# Editing a minibinder against an archaeal response regulator

Target, an archaeal response regulator: MKKIVMVVDDDGEVRKTLVDVLSSFFEVIEASSGEAAVKLFCKHTPHVILMDIAMPGMSGIEATRKIKEKHPRAKVIGLSAYHDTRGQEMLKAGAREVLPKPASLAVLLERIRWHLEHNNNNKRD

Starting binder, 67 residues: MTLEELRERARELAADPDPDVAEAIAVLRAIRRLIREAKDPERRAELKAVKAGIIPELVEGELERRR

Co-folded model of the target and the binder:
């Protein structure tokens, strides 16, 4: 059974390329806004979310916070543009990690697979 | 960016054991733009052929590893 990865990015070319690349490895759903991501998460419960930080309207930070409030185990990987300094805010909102854009294909796949295989058990302490 | 430059960039992506997704995005964006602008059917077909090869070649190593 293929795992479901959601790609969230308002830039159509970035989003389309990530979908095309990742579809060889996962079932992929996409959202073009933070609002859409929150809605689609409730409907599909993707196993991992690639969440762009900088989006008009609801930012990736806000979307992550809303998703994590209702679904504390949601696995969000933030995607940070080279000049975007909000990675710490993304982690505080509940993202498990923040990756730079650009990223190598191998790094991207490795991090997605790692989060699919590992639950964060921070509640134990 | 010319068609020959795009062919070169695409070849570099295909030869890279760990290709950069951001570079693939840039090449695909440029190719899609050239396809939209092309008036010569032969040139348009050449551009489409280059485009069609990029994602399969980009992911080939990882697909092999999954087998």

The target site combines a helical stretch from E13 to F25, a loop from K101 to S104, and the helix that follows, including L105, L109 and R113. The binder faces it with helices 2 and 3 and the loop leading into helix 2.

All structures here are computed, and all outcomes come from evaluating those modelled interfaces, not from measurement. Each candidate is compared with the parent sequence, the best design up to that point. Edits always refer to binder residues.

## Candidate 1

Problem: What does V21I, at the start of helix 2, do?

Solution: Predicted binding is improved. Binder V21 lies against target L105 and forms a backbone hydrogen bond with target A103. Isoleucine keeps both and also reaches target L18, S104 and L108, so its extra carbon probably fills a largely nonpolar hollow better. V21I is carried forward.

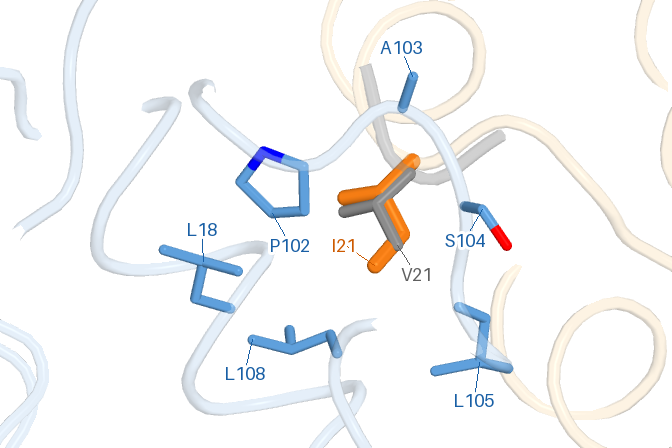
V21I beside target L18, A103, L105 and L108, with the old side chain gray, the new one orange and target residues blue. Each close-up shows one of several predicted models, with close polar atoms joined by dashes; the discussion ignores those that don't recur across predictions.

## Candidate 2

Problem: How does D20S/A24I, in the loop and helix 2, compare?

Solution: Predicted binding is essentially unchanged. Binder S20 settles against target P102, and I24 reaches target L105, where alanine had no lasting contact. Polar contacts appear elsewhere, but binder V59 leaves target V21 and binder E62 leaves target L105. Gains and losses may cancel, and the parent sequence stays.

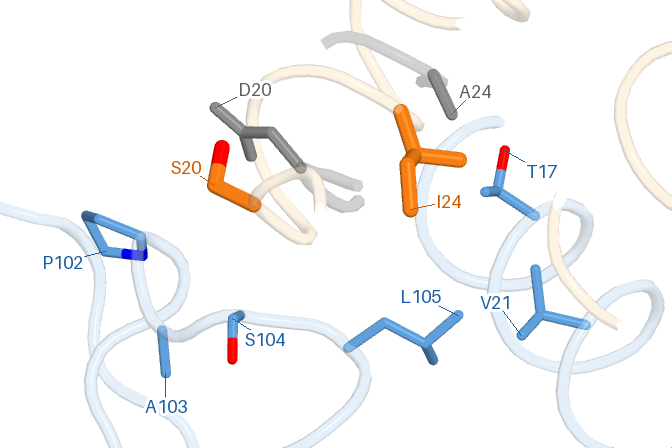
D20S/A24I near target T17, P102 and L105.

## Candidate 3

Problem: What follows from L28Q/R66Q, one edit in each contacting helix?

Solution: The candidate underperforms in silico. Binder position 28 trades nonpolar packing on target T17 for a hydrogen bond, which may not repay the cost of shedding water. Q66 removes a positive charge near target R113 but loses contact with target F25, as does binder E62. Either edit could be responsible, and neither is kept.

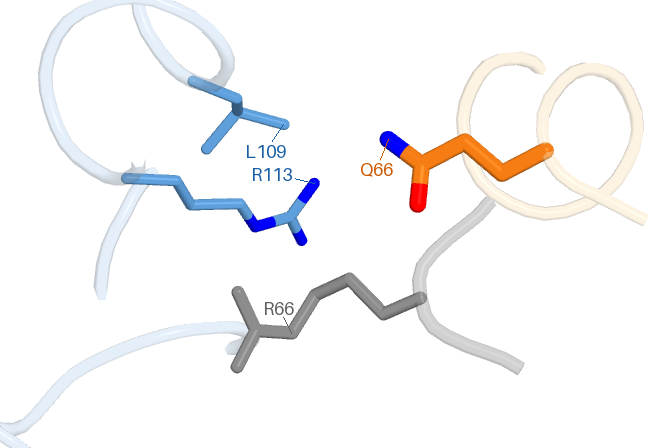
R66Q near target L109 and R113, with the old binder laid onto the new pose.

## Candidate 4

Problem: Does A22S/L63V, in helices 2 and 3, help or hurt?

Solution: It is expected to hurt. Binder S22 sits more firmly against target P102, and V63 still meets target F25, so the contacts do not explain the decline. Both new residues favor helices less than the old ones, which may contribute. The pair is dropped.

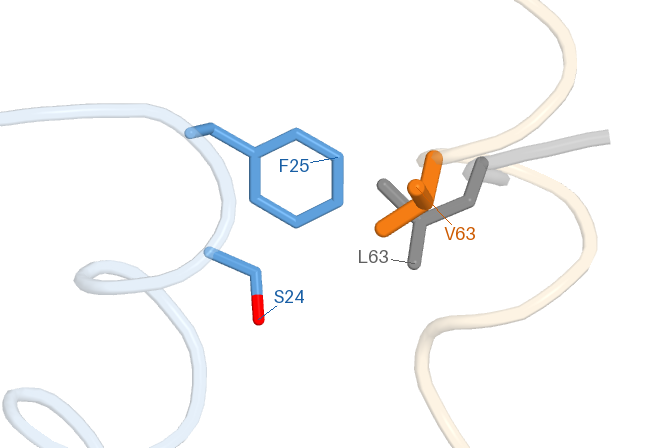
L63V beside target S24 and F25.

## Candidate 5

Problem: How does the loop respond to P19R/D20E?

Solution: By the model, this candidate is less likely to bind, and its placement on the target is uncertain. In the parent sequence, the backbone of binder P19 hydrogen-bonds to target L105, while binder D20 only grazes target P102 and A103. Long charged side chains may suit this mostly nonpolar stretch poorly. Both edits are discarded.

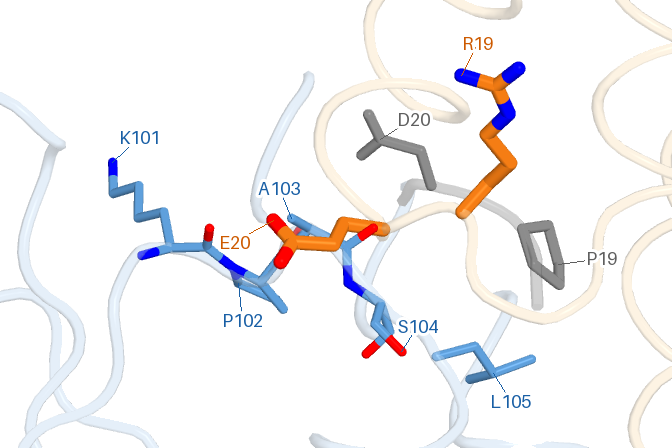
P19R/D20E laid onto the parent's pose, near target K101 through L105.

## Candidate 6

Problem: What is the effect of P19E/I55Y, in the loop and helix 3?

Solution: Predicted binding is greatly reduced, with no reliable docked arrangement. Binder I55 normally rests on target D20 and V21, where tyrosine may be too bulky. Position 19 again receives a charge beside target L105. The two effects cannot be separated, and the parent sequence stands.

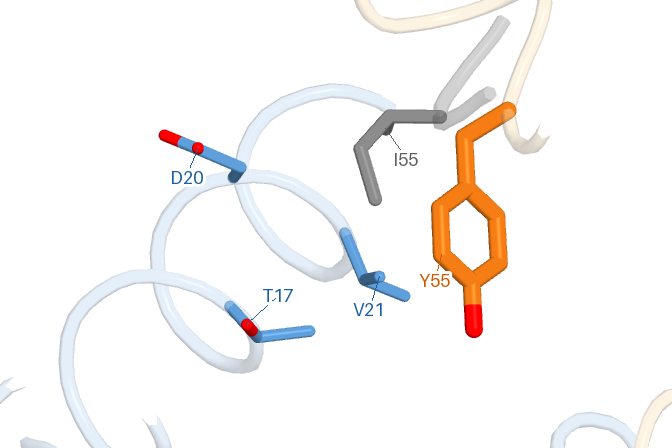
I55Y laid onto the parent's pose, near target T17, D20 and V21.

## Candidate 7

Problem: How does D20W/V59T, also in the loop and helix 3, fare?

Solution: It underperforms the parent sequence in silico. Binder W20 gains packing against target P102 and A103. T59 keeps valine's contacts with target V21 and F25 but loses target L105. Threonine resembles valine in shape, so its hydroxyl may be the poor match for this greasy patch, though tryptophan could share the blame. Neither edit stays.

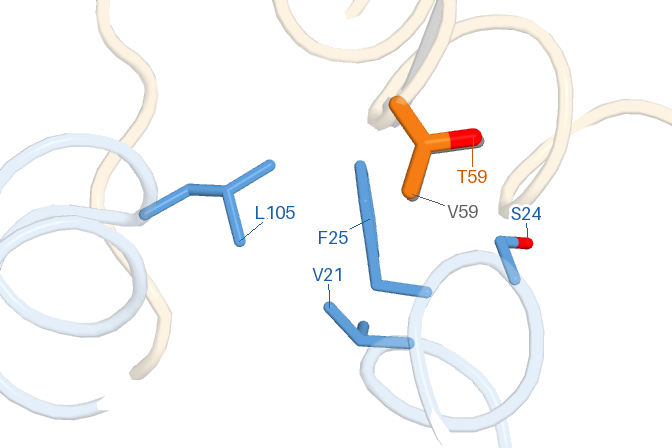
V59T among target V21, S24, F25 and L105.

## Candidate 8

Problem: What happens with I21R/V59Y, in helices 2 and 3?

Solution: The model finds this candidate far less likely to bind and cannot place it with confidence. Arginine brings a charge to the spot where binder I21 meets target L18, L105 and L108. Tyrosine puts a large ring where binder V59 fits against target V21, F25 and L105. Either could disrupt the interface, and both are rejected.

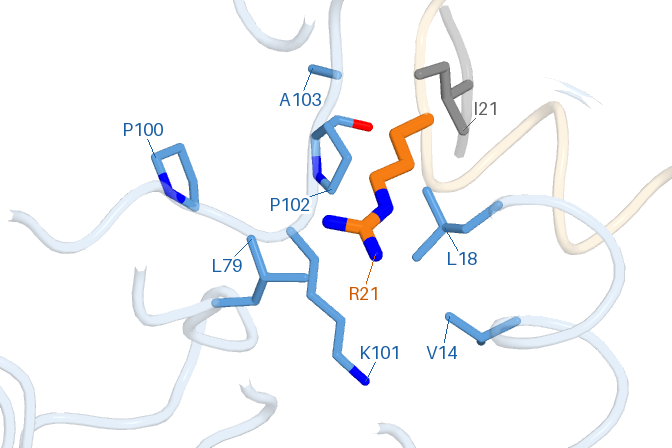
I21R laid onto the parent's pose, near target V14, L18, L79 and P100 through A103.

## Candidate 9

Problem: Does P19V/I25V, in the loop and helix 2, alter the prediction?

Solution: Yes, it outperforms the parent sequence in silico. Binder V19 keeps the backbone hydrogen bond to target L105 and adds packing against it. V25, though smaller, retains target V14 and T17 and adds target E13. Binder R32 gains a hydrogen bond to target T17 and binder K51 a salt bridge to target D20, while binder D18 loses its bonds to target S104 and A106. This suggests a small, favorable reseating. Both edits are carried forward.

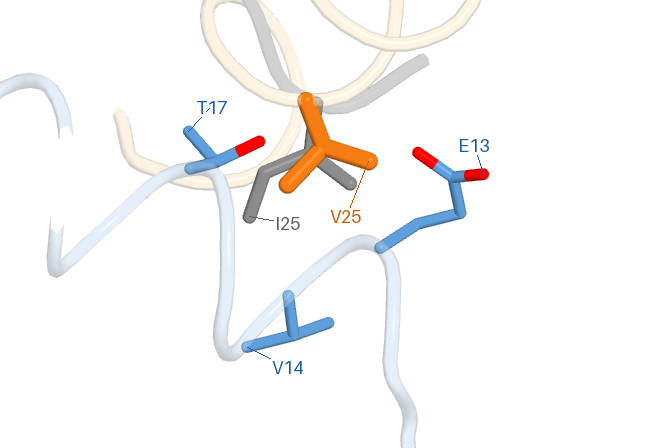
I25V against target E13, V14 and T17.

## Candidate 10

Problem: What does L58H, in helix 3, do on its own?

Solution: It is expected to hurt badly, and no dependable pose emerges. Binder L58 only brushes target L105, so lost contact hardly explains the result. Leucine may instead support the binder's own helix packing, which the more polar histidine could disturb. L58 stays.

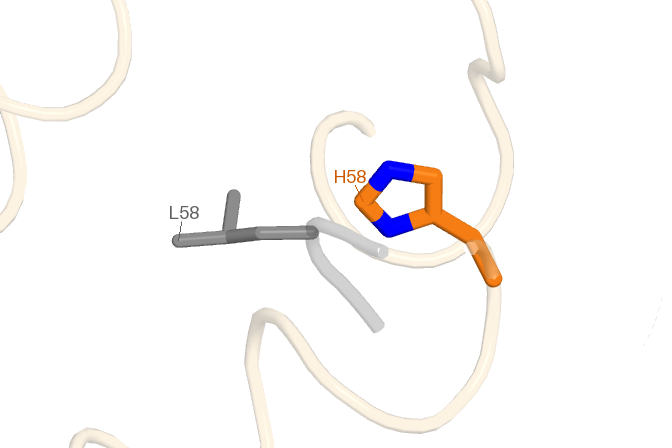
L58H laid onto the parent's pose, with no target residue close enough to draw.

## Candidate 11

Problem: How does D20S/R29K, in the loop and helix 2, compare?

Solution: By the model, the candidate is more likely to bind. Binder S20 skims target P102 through L105 as aspartate did, and K29 keeps arginine's positive charge against acidic target E13. Binder I21 even loses contact with target L18, so the contacts leave the gain unexplained. Both edits join the parent sequence.

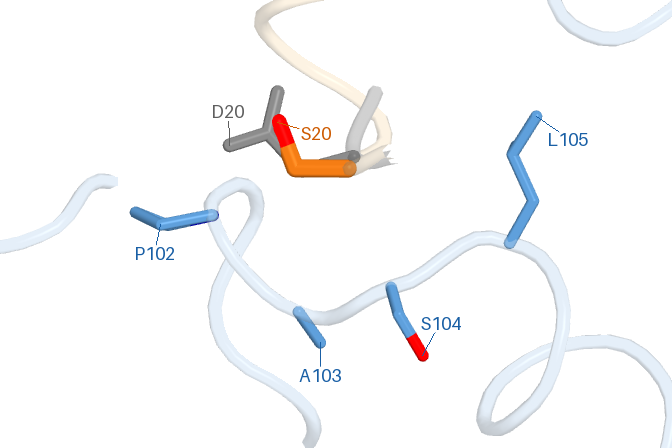
D20S alongside target P102, A103, S104 and L105.

## Candidate 12

Problem: What comes of L28I/K29L, two neighbors in helix 2?

Solution: Predicted binding drops sharply, and the pose is unresolved. Binder L28 ordinarily lies on target T17, and isoleucine, which branches closer to the backbone, may fit there poorly. K29L also removes the positive charge next to target E13. The pair is discarded.

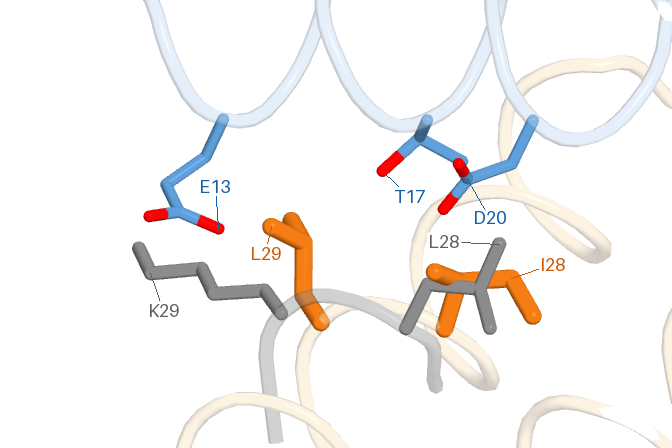
L28I/K29L near target E13, T17 and D20.

## Candidate 13

Problem: What if the edits are L28I/L63I instead?

Solution: This candidate also underperforms by a wide margin in silico, again without a trustworthy pose. The original binder leucines rest on target T17 and F25, respectively. Both edits preserve size and nonpolar character, which points to shape or helix preference. L28I is common to this candidate and the previous one, making it a suspect, but it is never tested alone. Both leucines remain.

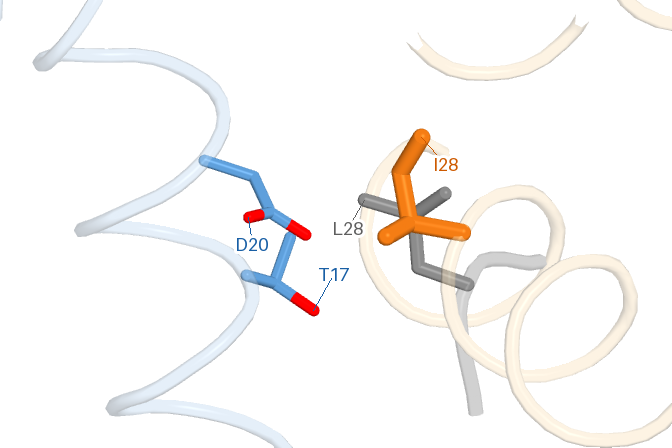
L28I near target T17 and D20.

## Candidate 14

Problem: Does G61A/R66Q, in helix 3, help or hurt?

Solution: It is expected to help. Binder position 61 makes no sustained target contact either way, but alanine may steady the helix better than glycine. Q66 gives up arginine's hydrogen bond to the backbone of target S24, stays against target F25, and removes a positive charge from the region of target R113. Binder I21 regains target L18. Both edits are kept, though R66Q also appears in the unsuccessful candidate 3 and cannot be credited alone.

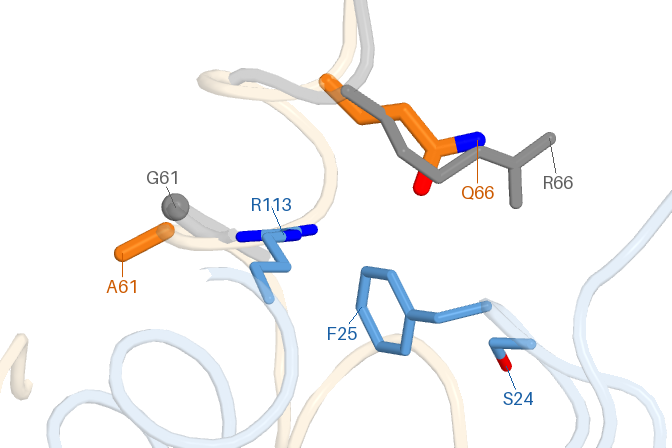
G61A/R66Q near target S24, F25 and R113.

## Candidate 15

Problem: How does helix 3 respond to V59A/L63R?

Solution: Predicted binding is much reduced. Both binder positions still touch target F25, and R63 adds a hydrogen bond to the backbone of target S24. However, binder Q66 leaves target F25 and binder I21 leaves target L18. Despite a few new contacts elsewhere, a smaller side chain and a charged one probably cover the aromatic ring less well. Neither edit is kept.

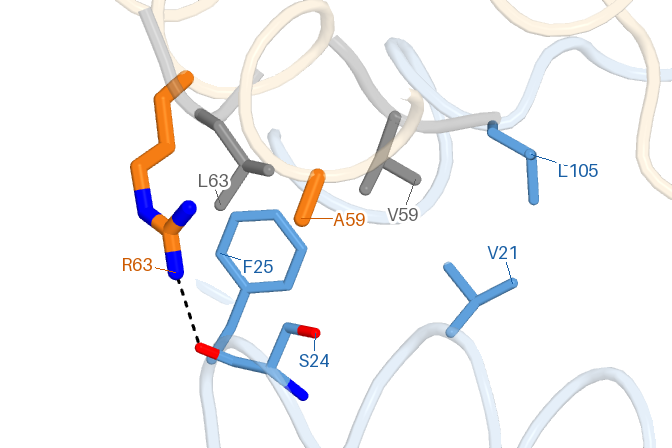
V59A/L63R around target V21, S24, F25 and L105.

## Candidate 16

Problem: What is the result of A24I/L63R, in helices 2 and 3?

Solution: The model rates it less likely to bind. Binder I24 presses on target T17, which alanine only skims, and R63 again bonds to target S24 while touching target F25. Some packing is gained elsewhere, but binder V19, I21 and R32 lose packing on target L105, K101 and K16, respectively. The repeated decline casts suspicion on L63R without isolating it. The parent sequence is retained.

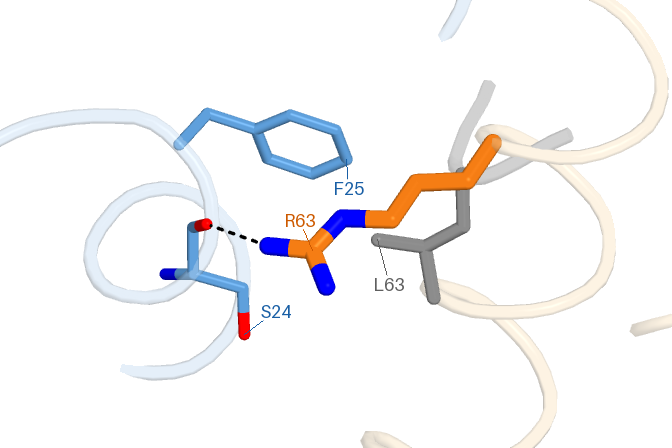
L63R beside target S24 and F25.

## The resulting design

Candidate 14 is the best overall. It carries P19V/D20S/V21I/I25V/R29K/G61A/R66Q, far outperforms the starting binder in silico, and has a confidently predicted interface.

Final binder: MTLEELRERARELAADPDVSIAEAVAVLKAIRRLIREAKDPERRAELKAVKAGIIPELVEAELERQR

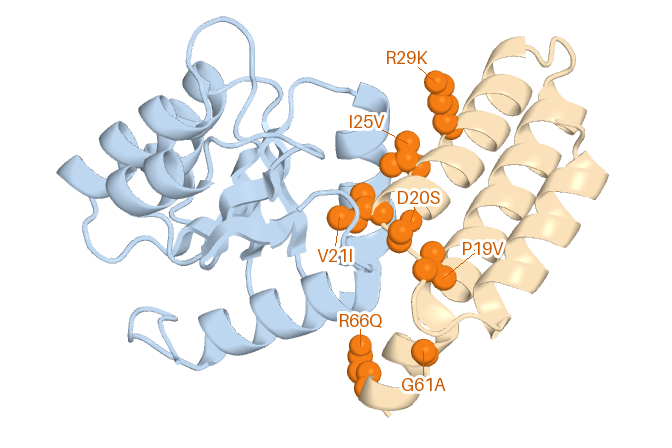
The whole final complex, with the target pale blue, the binder pale orange and side chains that differ from the start as orange spheres.

## What this target wants

The predictions favor compact nonpolar residues at the entrance to helix 2. Binder V19 and I21 form backbone hydrogen bonds with target L105 and A103, and their side chains meet target L105 and L18, respectively. V21I is the only gain traced to a single edit.

Along the target's E13 to D20 stretch, they favor valine at binder position 25 and leucine at 28 against target T17, with isoleucine at 55 against target D20. Positive residues complement the target's acids: binder K29 lies by E13, R32 pairs with E13 and D20, and K51 pairs with D20.

Around target F25, the preferred arrangement is binder V59 and L63, bordered by neutral Q66 and by E62, which forms a salt bridge with target R113.

The predictions argue against histidine at binder position 58. Less firmly, since these edits come in pairs, they disfavor charges at 19 and 21, tyrosine at 55, and replacing L28, V59 or L63, even with close chemical relatives.